Designing an antibody against a clostridial eL8-family protein

A phenylalanine on a helix, with arginines for neighbours, was the landmark of this site. The target was a ribosomal protein eL8/eL30/eS12/Gadd45 domain-containing protein from Clostridia, and the binder was an antibody Fv. All structures and outcomes here were predicted by computation, and none was verified by measurement.

Target sequence: MEIKNNTRLYGMLGFAMRAGRVIIGTEIVCSSMSRRGKDSPKLVLVSFTASAGTKKKVLTKSEFYHIDCIVIDIDSGELGRLLGKTYAPTVIAITDERFADEIKRAIGSDNQGGDQ

Starting Fv: VH: DVQLQESGPSLVKPSQTLSLTCSVTGDSITDGFWSWIRKFPGNRLEYMGYVFPTGHTEYNPSLKSRISITRDTSKNQYYLDLNSVTTEDTATYYCANLWLDYWGQGTLVTVSA VL: DIVLTQSPATLSVTPGNSVSLSCRASQSVYELLHWYQQKSHESPRLLIKYATELESGIPSRFSGSGSGTDFTLSINSVETEDFGMYFCQQSSWFLATFGGGTKLEIK

Predicted complex (target, then binder):
């Protein structure tokens, strides 16, 4: 099966999920931002299909807690499928620093024509 | 600093199971990703598989039916079992982290009758 | 599987001269290509990560370039301790694959 140009990002997200290093859901991610240590969010990802209000809330809270937050070019339906969910989450967090770094690099590599 | 050390037999007979231990110091094996790599005569390197913090494993498809990677968290060790070996499994075996920036010293295993 | 093809298989060089080693991927690995040195009876040693980033403690005569499918490791003014095997390794899939290696030897 041929894999798309953003295969690296999808692969890293799937791997982080199988490793138990993903928090899923806007409310859970936001409430987790005050955590410390190994279970704390290291990178927050927001689907471009999230509402403007959701994007603003998550970005603002991430900035307050000094957590990197990136809007990604994956719609919430595709994000749900990737994570093995029956619903369409718009916000997730990565809780492992090495996975977060690899995901940021994958986003940078693929972000030739991405959003502002 | 994280240190990895391989141990196990240097000689295994064909059709037997090759069993190796990696002892990890300087980090908890439940918090990281740990892997096995081997180097054949002729210098070819092969990534064999790894174990997740959750205990799940991923294996090279070429080894899928023969390989098992397990952990003993009380000893901070993880293991390689390779079943039904042949002389083509003769190699130097390395333990390493997933990111391949920490390697053990390697242990040569010869498969010979 | 992503195949990494290294060339040349063997490179003979007089110390003081500069060399370039090639690694070609069968499909794009973006910048997720790393270079290792392995001397006889030693573990692989990371030299260059993410195509161009020099690992801490590695001499500045080593450098890396490339992205996508074509990558180069360069050694300016080869020293006698540089002889040995060089491997490229891709991490775009979590089951990493390695190139076949280039042996750097004294001419």
């Amino acid at each position: 099966m041929e894999i798309k140009n953003n295969t690296r990002l999808y692969g890293m997200l799937g791997f982080a999920m199988r490793a138990g290093r993903v928090i899923i859901g806007t409310e859970i991610v936001c409430s987790s931002m005050s955590r410390r240590g190994k279970d704390s969010p290291k990178l927050v990802l927001v689907s471009f299909t999230a509402s403007a209000g959701t994007k603003k809330k998550v970005l603002t809270k991430s900035e307050f807690y000094h957590i990197d937050c990136i809007v990604i070019d994956i719609d919430s339906g595709e994000l749900g499928r990737l994570l093995g969910k029956t619903y369409a989450p718009t916000v997730i967090a990565i809780t492992d620093e090495r996975f977060a770094d690899e995901i940021k690099r994958a986003i940078g590599s693929d972000n030739q024509g991405g959003d502002q | 600093d994280v240190q990895l050390q391989e141990s196990g037999p240097s000689l295994v007979k064909p059709s037997q199971t090759l069993s190796l231990t990696c002892s990890v110091t300087g980090d908890s094996i439940t918090d990281g990703f740990w892997s096995w790599i081997r180097k054949f005569p002729g210098n070819r390197l092969e990534y064999m598989g790894y174990v997740f913090p959750t205990g799940h494993t991923e294996y090279n498809p070429s080894l899928k039916s023969r390989i098992s990677i397990t952990r003993d968290t009380s000893k901070n060790q993880y293991y390689l079992d390779l079943n039904s070996v042949t002389t083509e499994d003769t190699a130097t075996y390395y333990c390493a982290n997933l990111w391949l920036d920490y390697w053990g010293q390697g242990t040569l295993v010869t498969v010979s009758a | 599987d992503i195949v990494l093809t290294q060339s040349p298989a063997t490179l003979s060089v007089t110390p003081g001269n500069s060399v370039s080693l090639s690694c070609r991927a069968s499909q794009s690995v973006y910048e997720l290509l790393h270079w290792y040195q392995q001397k006889s009876h030693e573990s692989p040693r990371l030299l260059i990560k993410y195509a161009t980033e020099l690992e801490s403690g590695i001499p500045s005569r080593f450098s890396g370039s490339g992205s996508g499918t074509d990558f180069t490791l360069s050694i300016n003014s080869v020293e006698t301790e540089d002889f040995g095997m060089y491997f490229c390794q891709q991490s775009s899939w979590f089951l990493a694959t390695f190139g076949g290696g280039t042996k750097l030897e004294i001419k």

Numbering runs sequentially along each chain. Antibody residues are marked heavy or light, and all others are the target's. At the start, heavy Tyr50, Phe52 and Leu98 joined light Phe94 around Phe15, while antibody carboxylates paired with Arg18, Lys38, Arg98 and Arg105. Each mutant was made from the best design so far, the parent.

The first mutant combined heavy F33T, heavy W99D and light Y50D, and was predicted to bind far less strongly than the parent. Heavy Phe33 in CDR-H1 and heavy Trp99 in CDR-H3 had covered Phe99, while light Tyr50 in CDR-L2 had hydrogen-bonded to Glu102. No reliable complex emerged, plausibly because so much aromatic surface went at once.

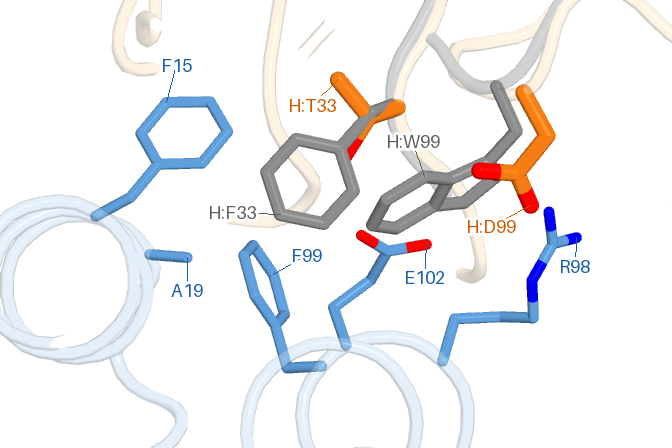
Heavy W99D and F33T laid onto the parent's pose near Ala19, Arg98, Phe99 and Glu102, with old side chains gray, new ones orange and target residues blue. The close-ups each come from a single predicted structure, whose polar contacts are dashed; some don't hold up in repeat predictions, and the text doesn't count them.

Heavy F33I, heavy F52W and light F94Y came out far behind the parent in the prediction. Heavy Phe52 in CDR-H2 and light Phe94 in CDR-L3 had both touched Phe15, and enlarging them may have crowded it. The mutant could not be placed with confidence, so the isoleucine was equally suspect.

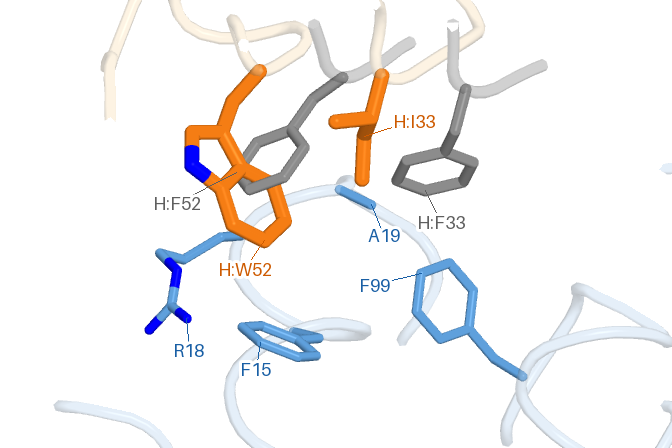
Heavy F52W and F33I beside Phe15, Arg18, Ala19 and Phe99.

With light W93Y, the antibody was expected to bind about equally well, and the parent was kept. This CDR-L3 tryptophan had rested on Ile3 and Thr7. The smaller tyrosine held only Thr7, while heavy Asp31 gained a salt bridge to Arg21. The full indole seemed dispensable.

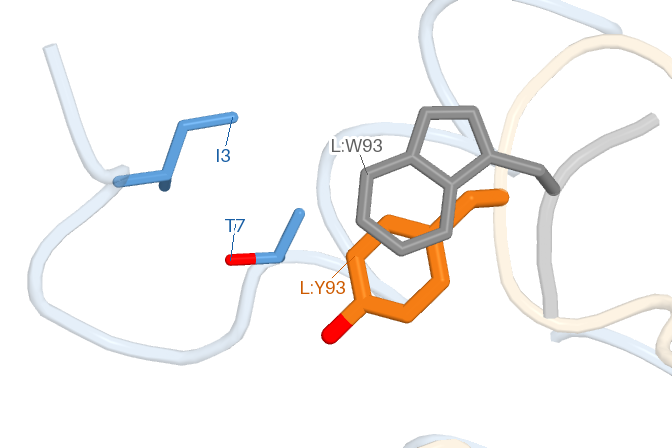
Light W93Y beside Ile3 and Thr7.

Carrying heavy T54Y, light Y50D and light F94E, the Fv was modelled as binding far less readily. Heavy Thr54 in CDR-H2 had hydrogen-bonded to the Arg18 backbone, light Tyr50 had lain against Glu102 and Arg105, and light Phe94 against Met12 and Phe15. No clear binding mode remained. Acids probably suited neither the glutamate nor the hydrophobic patch, however basic the surroundings.

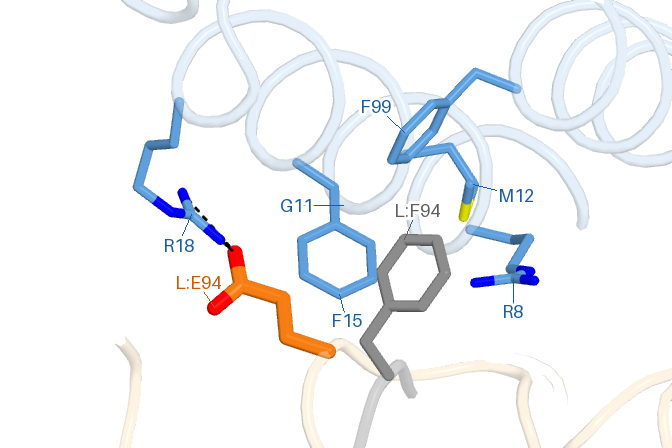
Light F94E near Arg8, Met12, Phe15 and Arg18.

Heavy D101R with light S91D severely undermined the predicted interaction. Heavy Asp101 in CDR-H3 had formed a salt bridge with Arg98, whereas light Ser91 in CDR-L3 had no consistent partner. Setting arginine against arginine was a likely cost, though the complex was too uncertain to show it.

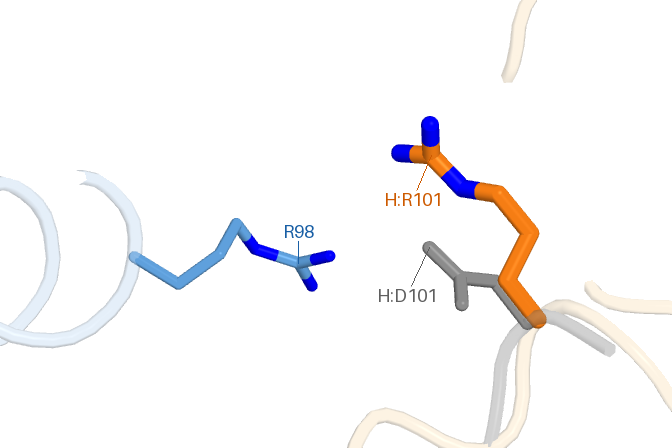
Heavy D101R laid onto the parent's pose beside Arg98.

The mutant with heavy T54I and light S91E was computed to bind far less strongly, and its orientation was unresolved. Isoleucine lacked the hydroxyl that heavy Thr54 could offer the Arg18 backbone, and glutamate put a longer, charged side chain where serine had made no regular contact. Either could have been responsible.

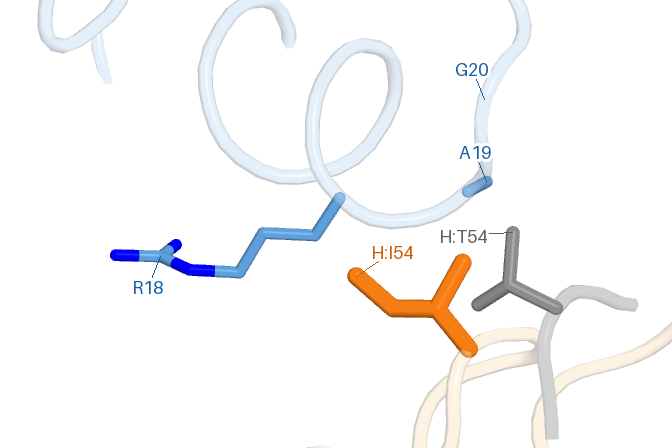
Heavy T54I beside Arg18, Ala19 and Gly20.

Heavy H56N, light E31D and light L32S came out ahead of the parent in the model. Heavy His56 in CDR-H2 had only grazed Arg18, but asparagine hydrogen-bonded to its backbone. In CDR-L1, light Asp31 traded the glutamate's hydrogen bond with Ser109 for salt bridges to Arg8 and Arg105. Light Ser32 hydrogen-bonded to Arg8 and Glu102, where leucine had merely leaned on Arg8. Short polar side chains apparently matched this charged surface, and all three were carried forward, sharing the credit.

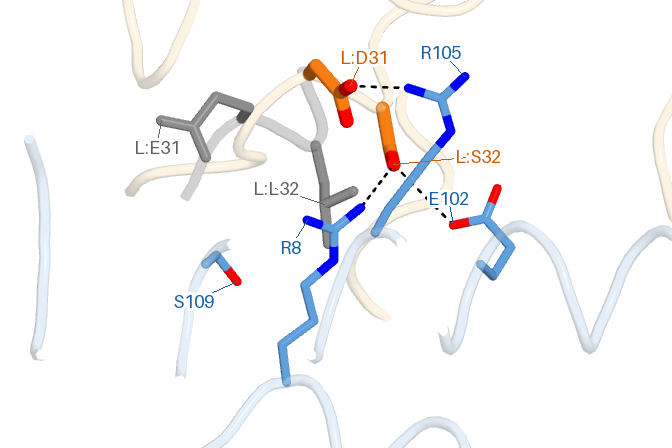
Light E31D and L32S among Arg8, Glu102, Arg105 and Ser109.

With heavy D31Q, heavy W99D and light F94L, binding was predicted to be far worse than the new parent's. Heavy Asp31 in CDR-H1 had paired with Lys38, heavy Trp99 had spanned Arg98, Phe99 and Glu102, and light Phe94 had met Phe15. For a second time, a mutant lacking that tryptophan gave no trustworthy complex.

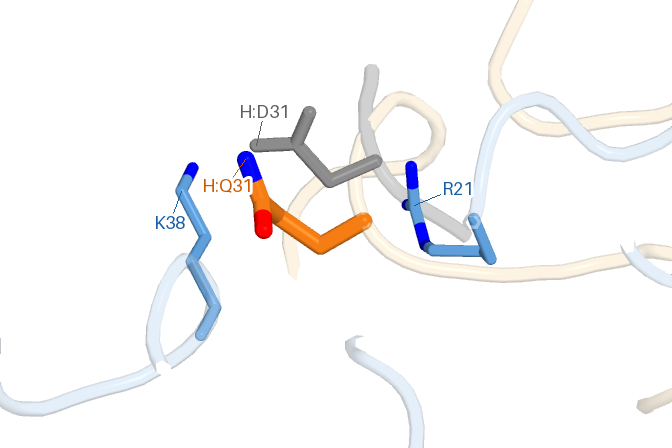
Heavy D31Q laid onto the parent's pose near Arg21 and Lys38.

Bearing heavy F52Y, heavy T54W and light D31E, the antibody was expected to bind less readily. Heavy Tyr52 kept the phenylalanine's contacts, but heavy Trp54 exchanged the backbone hydrogen bond for packing along Arg18, Ala19 and Gly20. Light Glu31 held Arg8 and lost Arg105. Elsewhere, light Phe94 left Phe15 and heavy Asp31 lost its backbone hydrogen bond to Arg21, suggesting that the added bulk had shifted the fit.

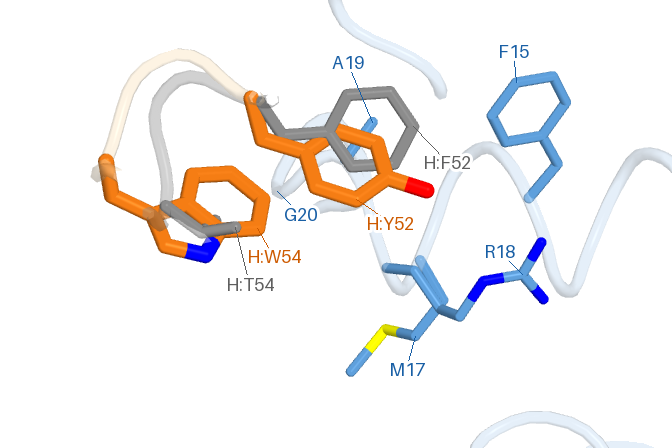
Heavy F52Y and T54W against Phe15, Arg18, Ala19 and Gly20.

Heavy T30S with light Y30I weakened the modelled interaction. Neither threonine nor serine at that CDR-H1 position engaged the target consistently, and light Ile30 in CDR-L1 touched Arg8 and Ser109 as tyrosine had. The contacts did not explain the loss.

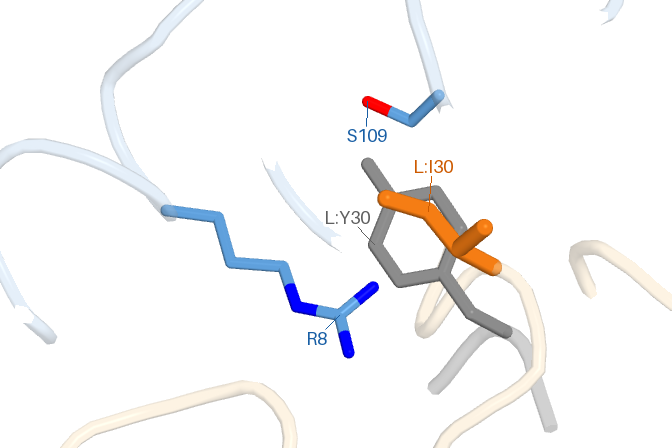
Light Y30I beside Arg8 and Ser109.

The light S32Q and Y50K mutant was predicted to bind far less strongly than the parent. Both original residues had hydrogen-bonded to Glu102. The model settled on no arrangement, but glutamine may have been too long for the serine's place, and lysine would have brought positive charge toward Arg105, where a ring had lain.

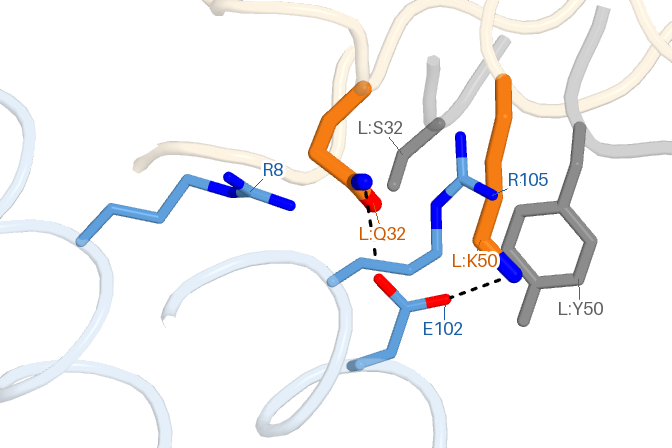
Light Y50K and S32Q near Arg8, Glu102 and Arg105.

Heavy D31K came out roughly level with the parent in the calculation and was not adopted. The salt bridge to Lys38 gave way to like charges in proximity, while the backbone hydrogen bond to Arg21 survived. That bridge seemed to be worth little, perhaps because flexible lysines can turn toward solvent.

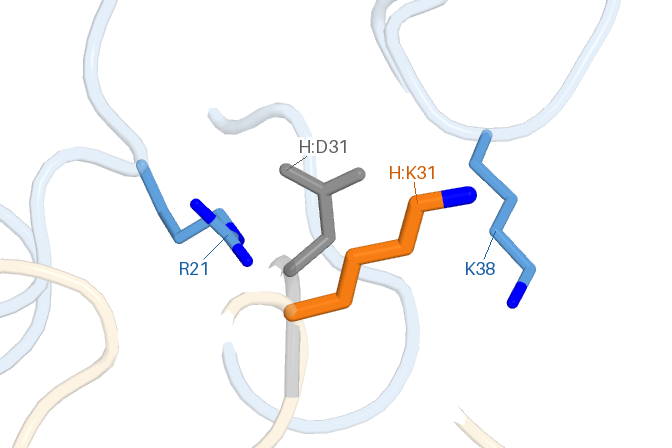
Heavy D31K beside Arg21 and Lys38.

With light Y50W and F94H, the Fv was expected to bind worse. Light Trp50 spread over the target's Asp101, Glu102 and Arg105 but lacked tyrosine's hydrogen bond to Glu102, and light His94 no longer held Phe15. The broader ring apparently could not repay those losses.

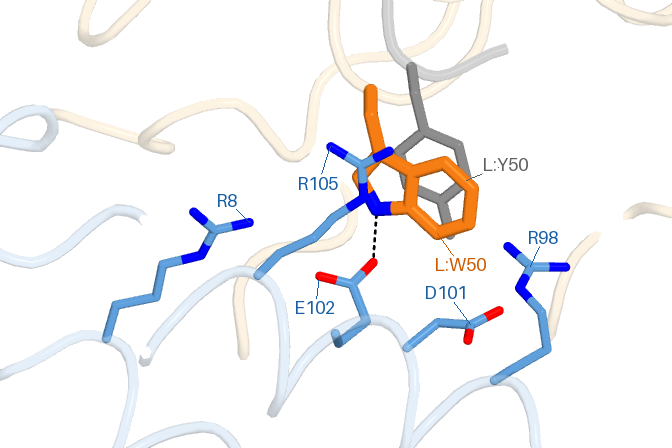
Light Y50W against the target's Asp101, Glu102 and Arg105.

Given heavy F33E, heavy W99F and light Y50W, the antibody bound far less readily in the model. In the parent, heavy Phe33 had touched Ala19, Arg21 and Phe99, while heavy Trp99 and light Tyr50 covered the helix bearing Glu102. With all three altered and no dependable structure, the cause could not be assigned.

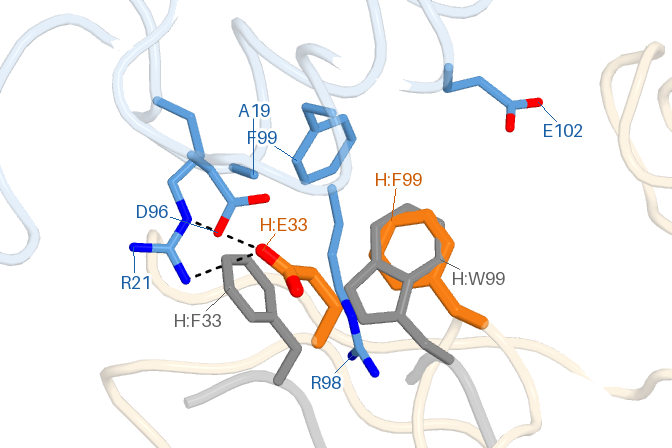
Heavy F33E and W99F near Arg21, Arg98, Phe99 and Glu102.

Heavy D101Y with light S91F undermined the computed interaction. Heavy Tyr101 only brushed Arg98, where aspartate had made a salt bridge, and light Phe91 found no stable partner where serine had skimmed Met12 and Glu102. Light Tyr50 and Trp93 picked up new contacts, but light Ser32 and Trp93 let go of Arg8. The poorer hold on these arginines probably outweighed the gains.

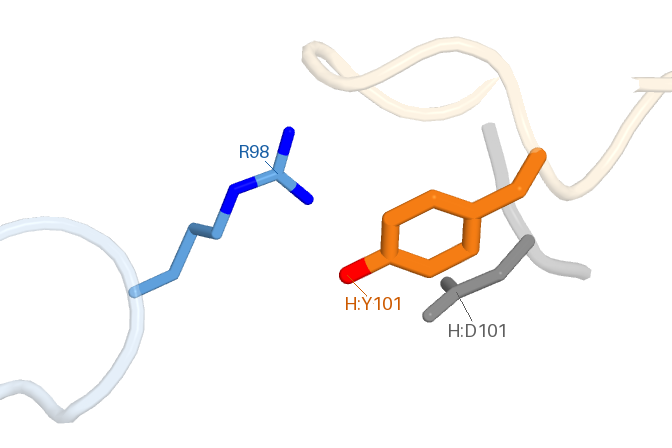
Heavy D101Y beside Arg98.

The mutant with heavy Y50I, light Y30K and light D31E was predicted to bind less strongly. Heavy Ile50 in CDR-H2 lost the tyrosine's contact with Phe15. Light Lys30 swapped packing against Arg8 and Ser109 for a salt bridge to Asp110, while light Glu31 lost the bridges to Arg8 and Arg105. Again glutamate did not reproduce aspartate's contacts, suggesting that length mattered as well as charge.

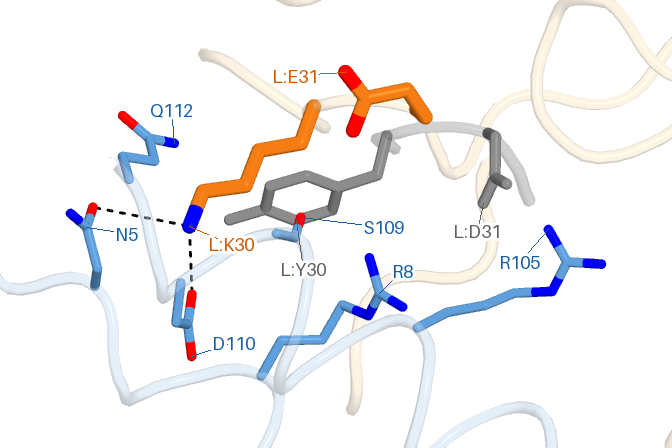
Light Y30K and D31E near Arg8, Arg105, Ser109 and Asp110.

Heavy F33E alone came out ahead in the prediction and became the parent. Glutamate gave up Ala19 but stayed against Phe99, and it turned simple packing against Arg21 into a salt bridge, the likely source of the gain. The earlier collapse with this substitution therefore pointed to heavy W99F, light Y50W or the combination.

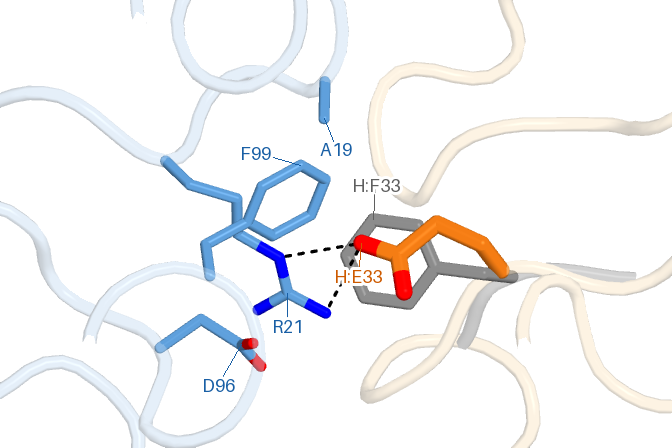
Heavy F33E among Ala19, Arg21, Asp96 and Phe99.

With heavy E33M and F52L, the antibody was predicted to bind better still, and both were kept. Heavy Met33 retained Phe99 without the Arg21 bridge, and heavy Leu52 touched Phe15, Arg18 and Ala19 as phenylalanine had. Arg18 lost its salt bridge to heavy Glu58 but gained hydrogen bonds with heavy Tyr50 and, through its backbone, heavy Thr54, which also met Ala19. The smaller leucine may have let CDR-H2 seat more closely, though neither substitution was tested alone.

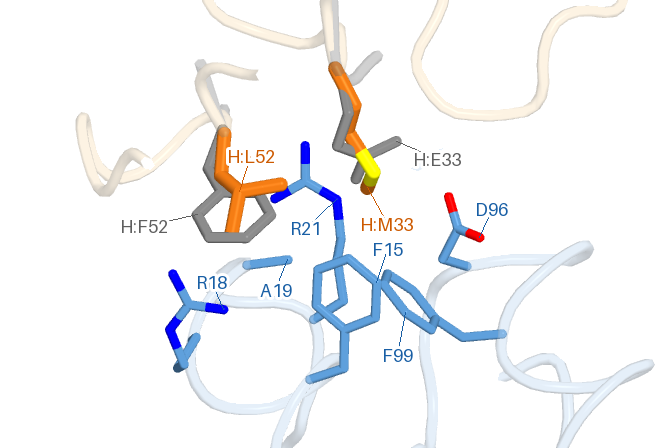
Heavy F52L and E33M near Phe15, Arg18, Ala19, Arg21 and Phe99.

That mutant was the best overall, with a confidently modelled interface and far better predicted binding than the start. It carried heavy F33M, F52L and H56N, with light E31D and L32S.

Final Fv: VH: DVQLQESGPSLVKPSQTLSLTCSVTGDSITDGMWSWIRKFPGNRLEYMGYVLPTGNTEYNPSLKSRISITRDTSKNQYYLDLNSVTTEDTATYYCANLWLDYWGQGTLVTVSA VL: DIVLTQSPATLSVTPGNSVSLSCRASQSVYDSLHWYQQKSHESPRLLIKYATELESGIPSRFSGSGSGTDFTLSINSVETEDFGMYFCQQSSWFLATFGGGTKLEIK

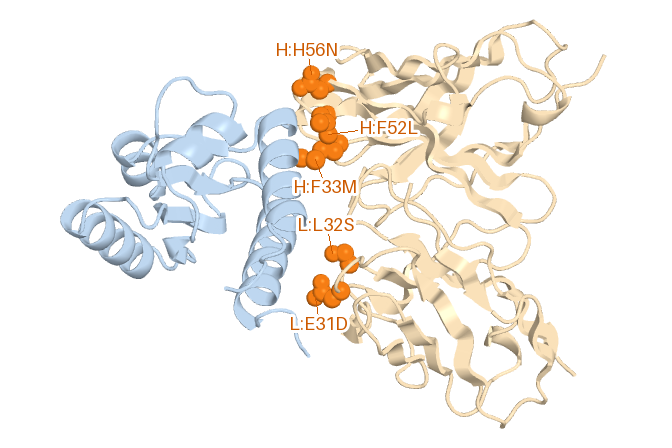
The final complex, with the target pale blue, the antibody pale orange and side chains that differ from the start as orange spheres.

The predictions favored a hydrophobic centre, with heavy Tyr50, Leu52 and Leu98 and light Phe94 around Phe15, and heavy Trp99 over Phe99. At heavy position 33 they favored an unbranched side chain reaching Phe99, either glutamate or, better, methionine accompanied by heavy Leu52. Around this centre they preferred short polar residues: heavy Thr54 and Asn56 for the Arg18 backbone, heavy Asp101 for Arg98, light Asp31 for Arg8 and Arg105, and light Ser32 for Arg8 and Glu102. Light Tyr50 supplied both a ring and a hydroxyl for Glu102. Heavy position 31 tolerated lysine, and light position 93 tyrosine.

The disfavored mutants replaced heavy Trp99, heavy Asp101, light Tyr30, light Tyr50 or light Phe94, lengthened light Asp31, or put larger residues at heavy 54 or light 91. Those substitutions always came with others, so each is a caution rather than an isolated cause. Despite the site's many arginines, the model rewarded added negative charge only where the carboxylate had a partner within reach.